The target is a HEAT repeat domain-containing protein from Bradyrhizobium, possibly just one domain of it.

Target sequence: MGKLNDADERVRCSALHTLACDRCKEGACKPEEGEVLPKAIRLLARDPDAHVRAMAIEVVGQFVHTNALAAAAVSAAQQDDENSTVRKKAGWYVPGGPIYRRTKPRLGTIGAEQSR

Starting binder, a 91-residue minibinder: QDYYPDPRRIQAKVAAANPSSYSEARAVFRRELRRWLRRELRALRRRARRGEDPQEVSDDLEMTVENAEFMELAFDSFYERRMARRARRRR

Predicted starting complex, target first:
Amino acid sequence: MGKLNDADERVRCSALHTLACDRCKEGACKPEEGEVLPKAIRLLARDPDAHVRAMAIEVVGQFVHTNALAAAAVSAAQQDDENSTVRKKAGWYVPGGPIYRRTKPRLGTIGAEQSR
Amino acid sequence: QDYYPDPRRIQAKVAAANPSSYSEARAVFRRELRRWLRRELRALRRRARRGEDPQEVSDDLEMTVENAEFMELAFDSFYERRMARRARRRR
Repeated sequence: MGKLNDADERVRCSALHTLACDRCKEGACKPEEGEVLPKAIRLLARDPDAHVRAMAIEVVGQFVHTNALAAAAVSAAQQDDENSTVRKKAGWYVPGGPIYRRTKPRLGTIGAEQSR
Repeated sequence: QDYYPDPRRIQAKVAAANPSSYSEARAVFRRELRRWLRRELRALRRRARRGEDPQEVSDDLEMTVENAEFMELAFDSFYERRMARRARRRR
């Protein structure tokens, strides 16, 4: 958590990667939404380093189906970020994007084989 | 299926190679990133053979390649700072 505020962008980027991919931690891959998500959203919206902003998408994007602020942040990045890589990555997590579609929740409907 | 290579694993391999120049370090990094990419592509080919949706496999391929390109750019930033610190120690 404190590493997300580090002055060194490499430290911030690495911390976001760890939070996004729990293979680096013993199976705990679900960041606490109340503690992590607001900080990741801030980094996505305001961090001066495009690499940090792109990595923040990997955290924020985990919440696009369940958190309206996360969905709005990713949509804003897709529309407005000055960096083309950030815009492209954000596009994977907005409605119509490949990750958004793949992770969409299903309720009581046949076809669960495709839910992952 | 990993869409994003782990930079810490690749950096450890670069360090273990003990590169003597930026060019050598970047070559090792790119080689390890390509090895990661080849492993993911083989995994994607296996998914296609198992009959997974061709669109999903194609999307994963595109995302995997894009993240490899992104990681290469991130290395250039990280490596330049790392080499500067090492150069100061040598002086």

The site was mostly helical. Target W92, P98 and I99 formed a nonpolar patch near the basic R101 and R102, while target H17, H51, M55 and T85 offered a mixed surface and E9 and R10 a charged one. The binder met these mainly with its first and third helices. All structures and binding effects described here were predicted computationally, and none was measured.

## Variant 1: M63->V

Binder M63, in helix 3, lay against target W92, P98 and I99. With valine, predicted affinity was lower, and the start remained the working design. No reliable bound arrangement emerged, but a short, branched side chain may have been unable to fill the patch as methionine did.

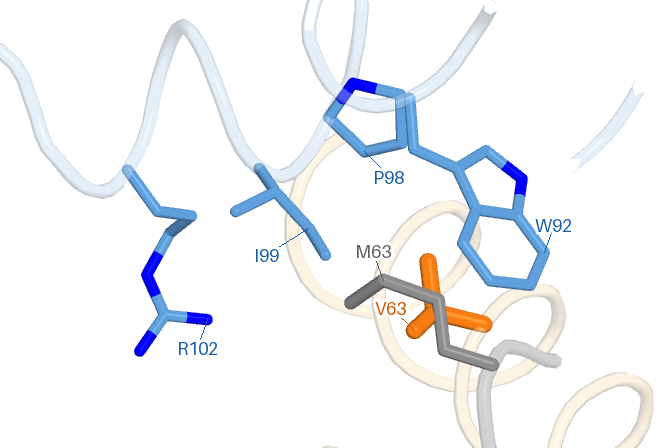
M63->V near target W92, P98 and I99, with the old side chain gray, the new one orange and target residues blue. In every panel, a dashed line is a polar contact in that particular model; some don't hold up in repeat predictions, and the text doesn't count them.

## Variant 2: P7->L

Binder P7, in helix 1, rested on target H17. Leucine was expected to enhance affinity greatly and entered the working design. L7 only grazed target H51, but the binder shifted: its D2 hydrogen-bonded to target H17 and its Y4 reached target C13 and S14, while three polar contacts elsewhere disappeared. Removing proline's backbone constraint probably let helix 1 settle more favorably.

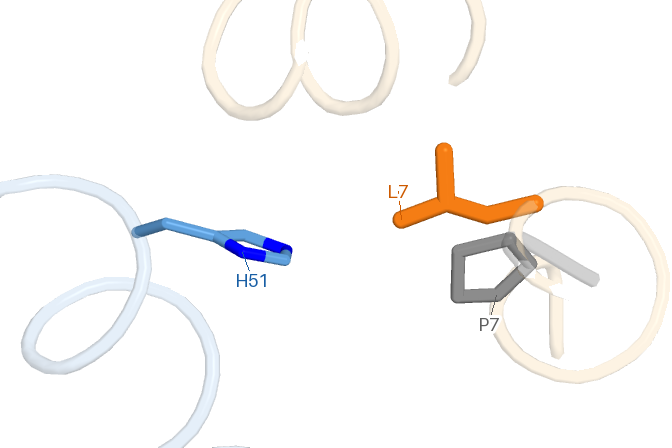
P7->L beside target H51, with the old binder overlaid on the new pose.

## Variant 3: F70->D

The ring of binder F70, in helix 3, contacted target T85 and K89. Predicted affinity was far lower with aspartate, which was dropped. D70 formed a salt bridge with target K89, and binder E66 gained packing against target W92. The ion pair probably could not repay the lost nonpolar surface and the cost of stripping water from a carboxylate.

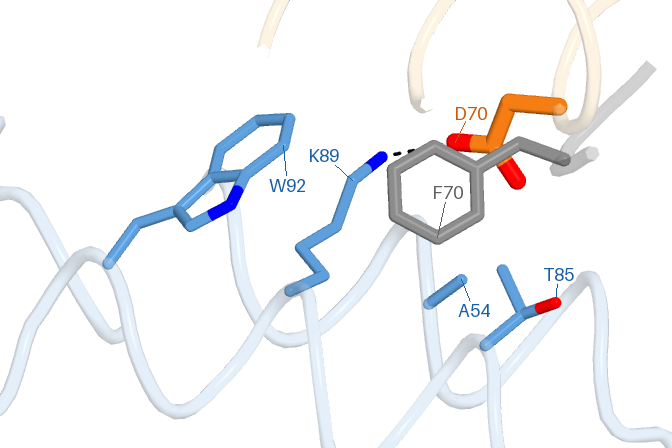
F70->D among target A54, T85, K89 and W92.

## Variant 4: Y4->H

Binder Y4, in helix 1, spread across target C13, S14, H17 and H51. Histidine gave higher predicted affinity and was carried forward. The smaller ring sat against target H17 and M55. It may have fitted this arrangement better, although the contacts alone did not explain the gain.

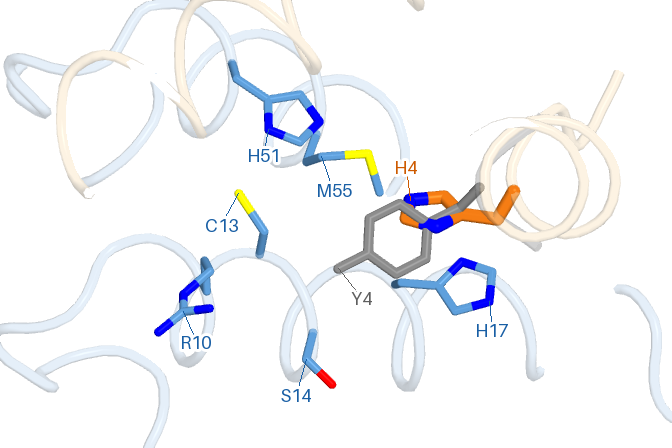
Y4->H with target C13, S14, H17, H51 and M55.

## Variant 5: F70->I

In the working design, binder F70 now leaned only on target T85. Isoleucine was expected to reduce affinity and was not kept. I70 reached target T85, K89 and W92, but other contacts rearranged, with binder H4 losing target H17 and binder F78 losing target R10. Those distant losses may have outweighed the local gains.

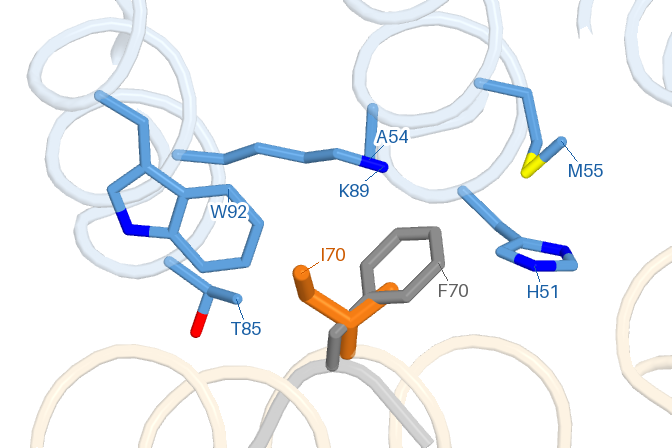
F70->I near target T85, K89 and W92.

## Variant 6: Y3->Q

Binder Y3, in helix 1, hydrogen-bonded to target H51 and lay against M55. Glutamine left predicted affinity about the same, so tyrosine stayed. Q3 merely brushed target E58 and K89, and binder F70 lost target T85. The tyrosine's contacts apparently contributed little net benefit in this background.

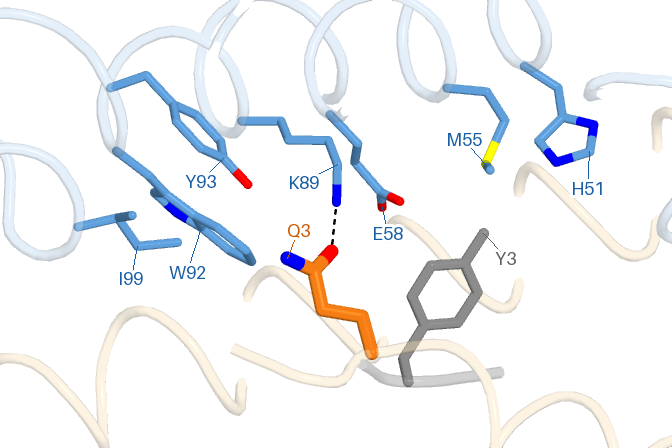
Y3->Q with target H51, M55, E58 and K89.

## Variant 7: L73->N

Binder L73, in helix 3, nestled among target A50, H51 and T85. Predicted affinity was much lower with asparagine, and leucine was retained. The variant could not be placed on the target with confidence. Asparagine is close to leucine in size, so its polar amide was the likely problem at a spot suited to nonpolar packing.

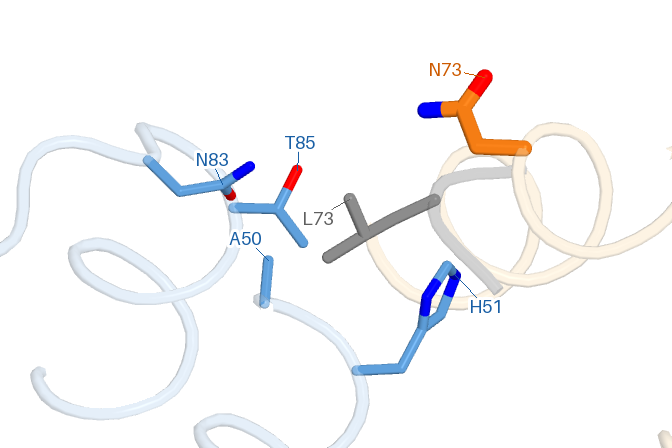
L73->N beside target A50, H51, N83 and T85.

## Variant 8: L73->M + R81->Y

Binder L73 touched target A50, H51 and T85, while binder R81, farther along helix 3, formed salt bridges with target E9 and D49. Together, the mutations were expected to reduce affinity sharply, and neither was kept. The binder shifted, with M73 retaining only target H51 and Y81 finding no stable partner. Lost packing and lost charge pairing were both plausible causes, but their shares could not be separated.

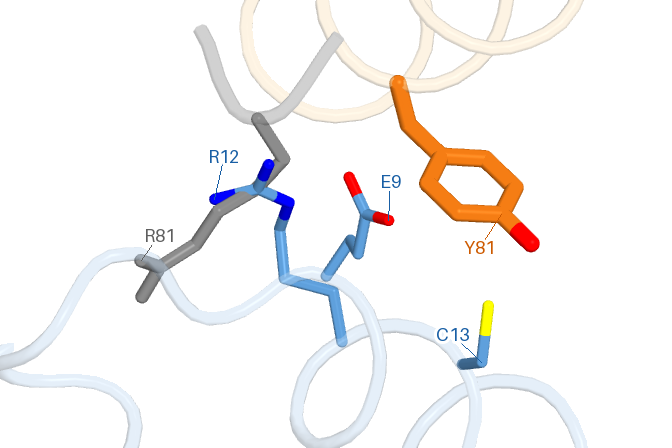
R81->Y near target E9, R12 and C13, with the old binder overlaid on the new pose.

## Variant 9: H4->Y + E66->A

Binder H4 contacted target H17 and M55, and binder E66, in helix 3, lay along target K88 and hydrogen-bonded to W92. Predicted affinity was lower for the pair, leaving the working design unchanged. Y4 covered target C13, S14, H17, H51 and M55 and hydrogen-bonded to the S14 backbone, while A66 met target W92. Binder Y3, L73 and F78 lost some packing, which may have offset these gains, but neither mutation could be blamed alone.

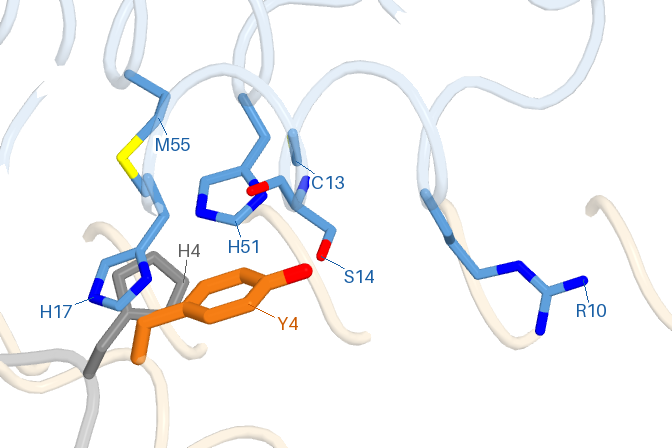
H4->Y among target C13, S14, H17, H51 and M55.

## Variant 10: N67->W

Binder N67, in helix 3, made only glancing contact with target K89 and W92. Tryptophan lowered predicted affinity and was set aside. It packed against target W92, but binder Y3, H4 and F78 lost contacts with target H51, H17 and R10, respectively. Accommodating the bulky ring probably disturbed the fit elsewhere.

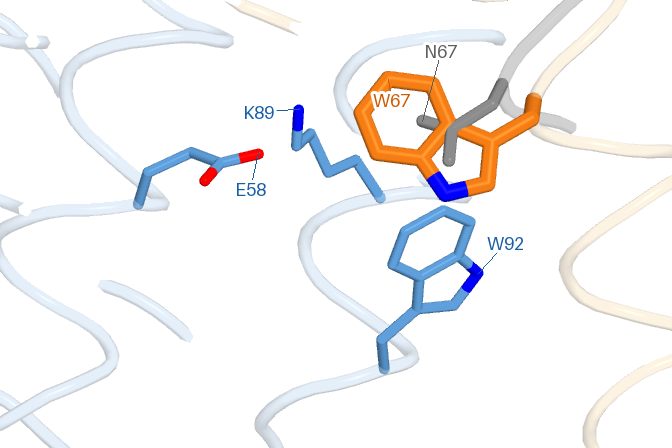
N67->W beside target E58, K89 and W92.

## Variant 11: M63->I

Binder M63 still covered target W92, P98 and I99. Isoleucine was expected to reduce affinity severely, so methionine stayed. As with valine, no trustworthy complex was obtained. Both replacements are nonpolar but branch next to the backbone, suggesting that this patch needed methionine's reach and flexibility as well as its hydrophobicity.

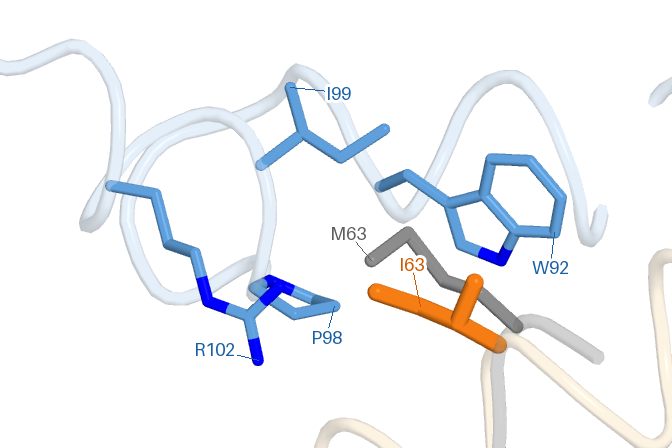
M63->I near target W92, P98, I99 and R102.

## Variant 12: E66->G + F70->V

Binder E66 contacted target K88 and W92, and binder F70, one helical turn away, rested on target T85. Predicted affinity was higher, and both mutations joined the working design. G66 scarcely reached the target, while V70 kept the T85 contact. Binder N67, E69 and L73 gained packing against target W92, T85 and N83, respectively, although binder Y3 lost its contacts. Smaller residues may have let helix 3 sit closer, with the credit belonging to the pair.

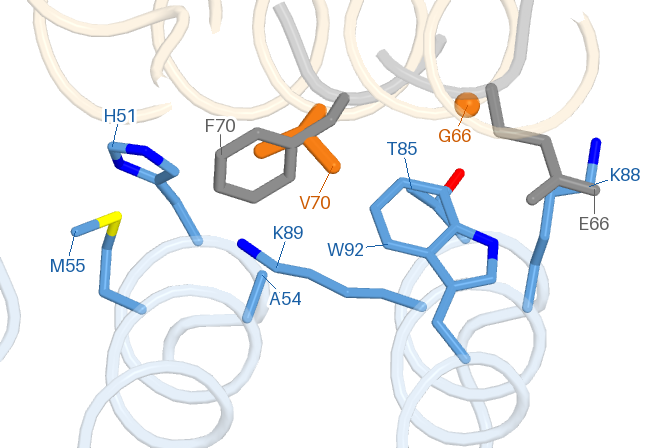
E66->G + F70->V with target A54, T85, K88 and W92.

## Variant 13: H4->Y

Binder H4 now hydrogen-bonded to target H17 and lay against both H17 and M55. Restoring tyrosine was expected to enhance affinity, and it was adopted. Y4 spanned target S14, H17, H51 and M55, while binder D2 and Y3 gained hydrogen bonds to target H17 and H51, respectively. This reversed the preference in variant 4, suggesting that the better ring depended on how the intervening mutations had seated helix 3.

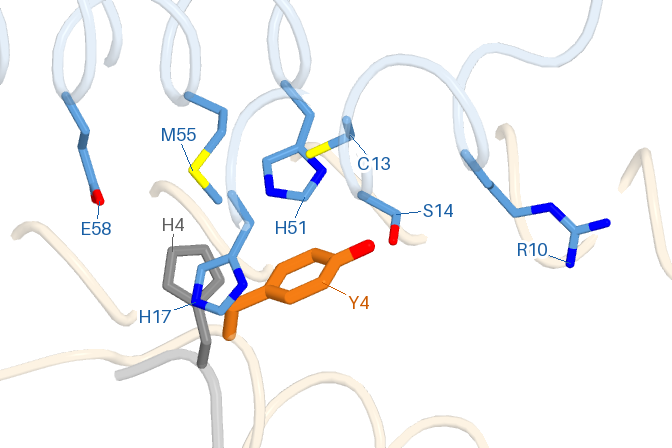
H4->Y beside target S14, H17, H51 and M55.

## Variant 14: D60->S

Binder D60, in helix 3, formed a salt bridge with target R102. Predicted affinity was essentially unchanged with serine, and aspartate remained. S60 hydrogen-bonded to the same arginine, and binder E56 took over the salt bridge, probably compensating for the missing charge.

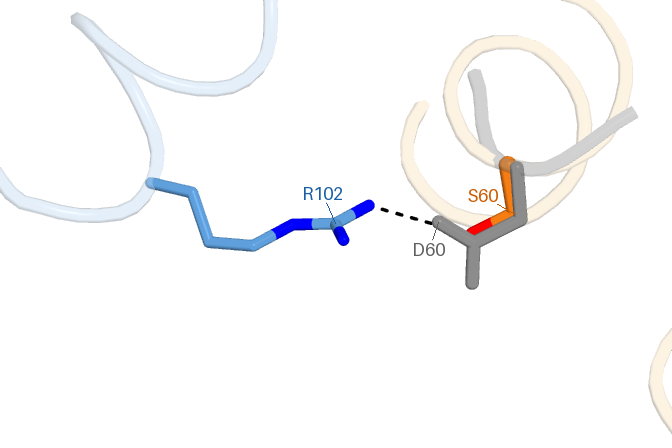
D60->S next to target R102.

## Variant 15: L73->W

Binder L73 sat among target A50, H51 and T85. Tryptophan gave far lower predicted affinity and was rejected. W73 kept all three partners and added target N83, but binder E69 lost its packing against target T85, and binder S77 lost target E9. The large ring probably displaced neighboring parts of the helix.

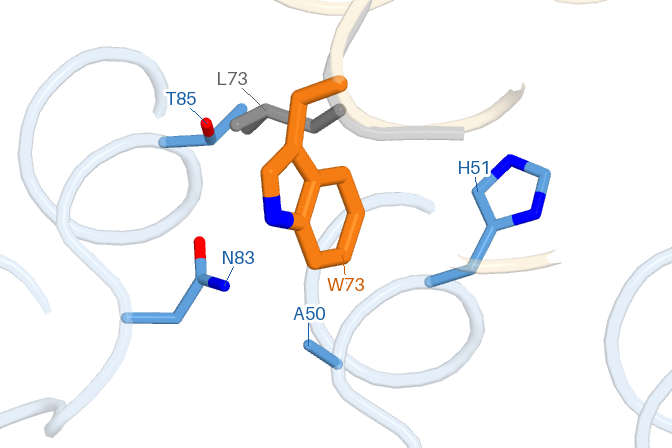
L73->W near target A50, H51, N83 and T85, with the old binder overlaid on the new pose.

## Variant 16: A74->G

Binder A74, in helix 3, touched target H51. Glycine was expected to leave affinity much as it was, so alanine stayed. G74 made only faint contact with that histidine, suggesting that the methyl group had added little.

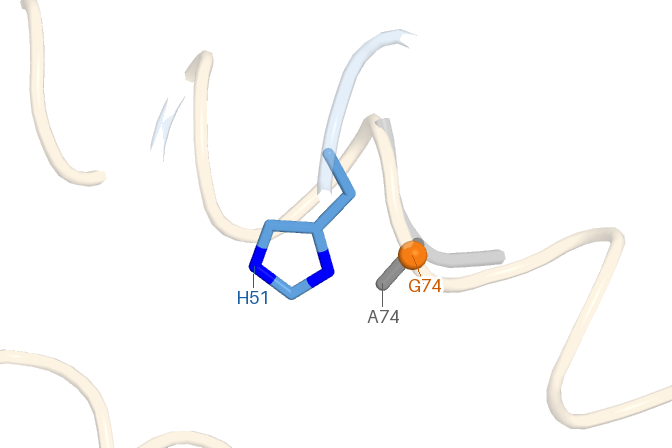
A74->G beside target H51.

## Variant 17: M63->W

Binder M63 bridged target W92, P98 and I99. With tryptophan, predicted affinity was lower, and the working design stood. W63 retained target W92 and I99 but missed P98, and binder E69 and V70 lost packing against target T85. The rigid ring apparently followed the patch less well than a flexible chain.

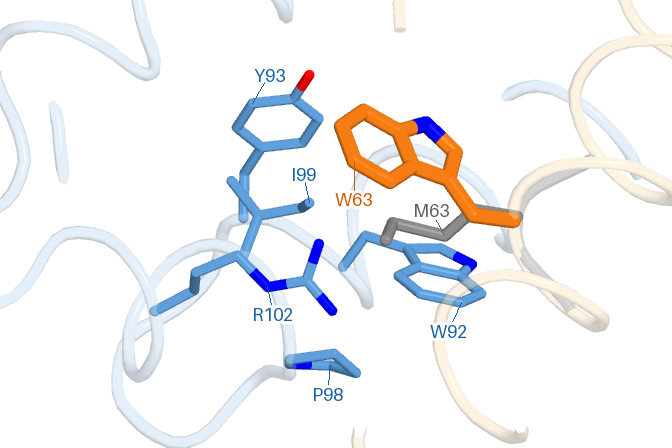
M63->W among target W92, Y93, P98 and I99.

## Variant 18: L73->P

Binder L73 was again in contact with target A50, H51 and T85. Proline was expected to reduce affinity greatly and was discarded. P73 reached only target A50, although binder N67 and S77 gained hydrogen bonds to target K89 and D49, respectively. Proline offers less reach and lacks a backbone amide hydrogen, so it probably compromised both the packing and the helix.

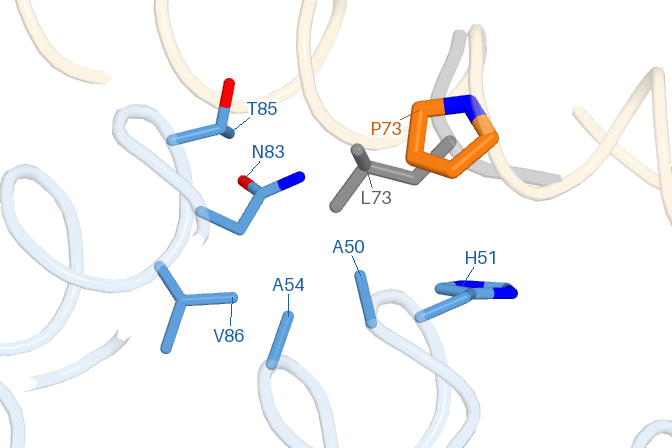
L73->P with target A50, H51 and T85.

## Variant 19: L73->Y

The side chain of binder L73 lay against target A50, H51 and T85. Predicted affinity was lower with tyrosine, and leucine remained. Y73 kept target A50 and H51, but both it and binder E69 lost packing against target T85. As with tryptophan, an aromatic ring seemed a poor match for the space, though the penalty was smaller.

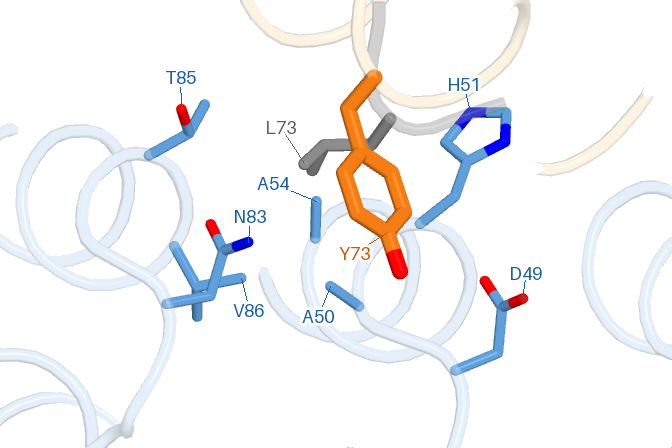
L73->Y near target A50, H51, N83 and T85.

## The final design and what the target favors

The best design was variant 13, whose predicted affinity was far higher than that of the start. It carried P7->L + E66->G + F70->V, with binder position 4 back at tyrosine, and its interface was modelled with confidence.

Final sequence: QDYYPDLRRIQAKVAAANPSSYSEARAVFRRELRRWLRRELRALRRRARRGEDPQEVSDDLEMTVGNAEVMELAFDSFYERRMARRARRRR

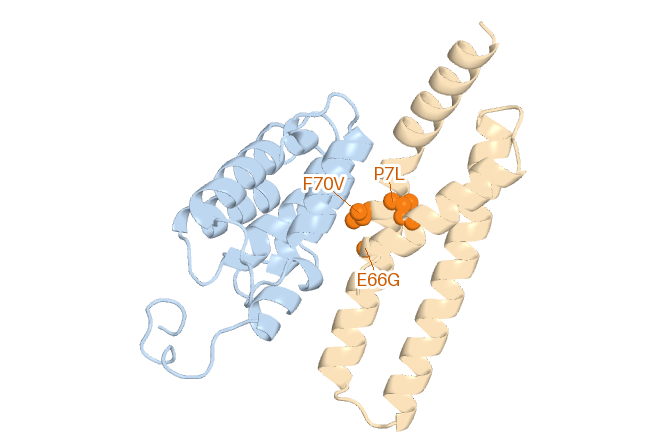
The whole final complex, with the target pale blue, the binder pale orange and side chains that differ from the start as orange spheres.

The predictions favored two well-fitted nonpolar anchors on binder helix 3: a flexible methionine at 63 against target W92, P98 and I99, and a leucine at 73 against target A50, H51 and T85. Between them, glycine at 66 and valine at 70 were favored as a pair. In binder helix 1, leucine was preferred to proline at 7, and position 4 presented a ring to target H17 and M55, with tyrosine preferred in the final setting.

Complementary charges flanked this core, with binder D59 and D60 facing target R101 and R102, and binder R81 facing target D8 and E9. Serine was tolerated at binder position 60, however, and the value of R81 was never isolated. Binder positions 3 and 74 also each tolerated a smaller residue.

The predictions argued against branching near the backbone or a bulky ring at binder position 63, a polar amide, aromatic ring or proline at 73, tryptophan at 67, and aspartate or isoleucine at 70. They favored side chains that let both helices sit well together over those that added local contacts at the expense of others.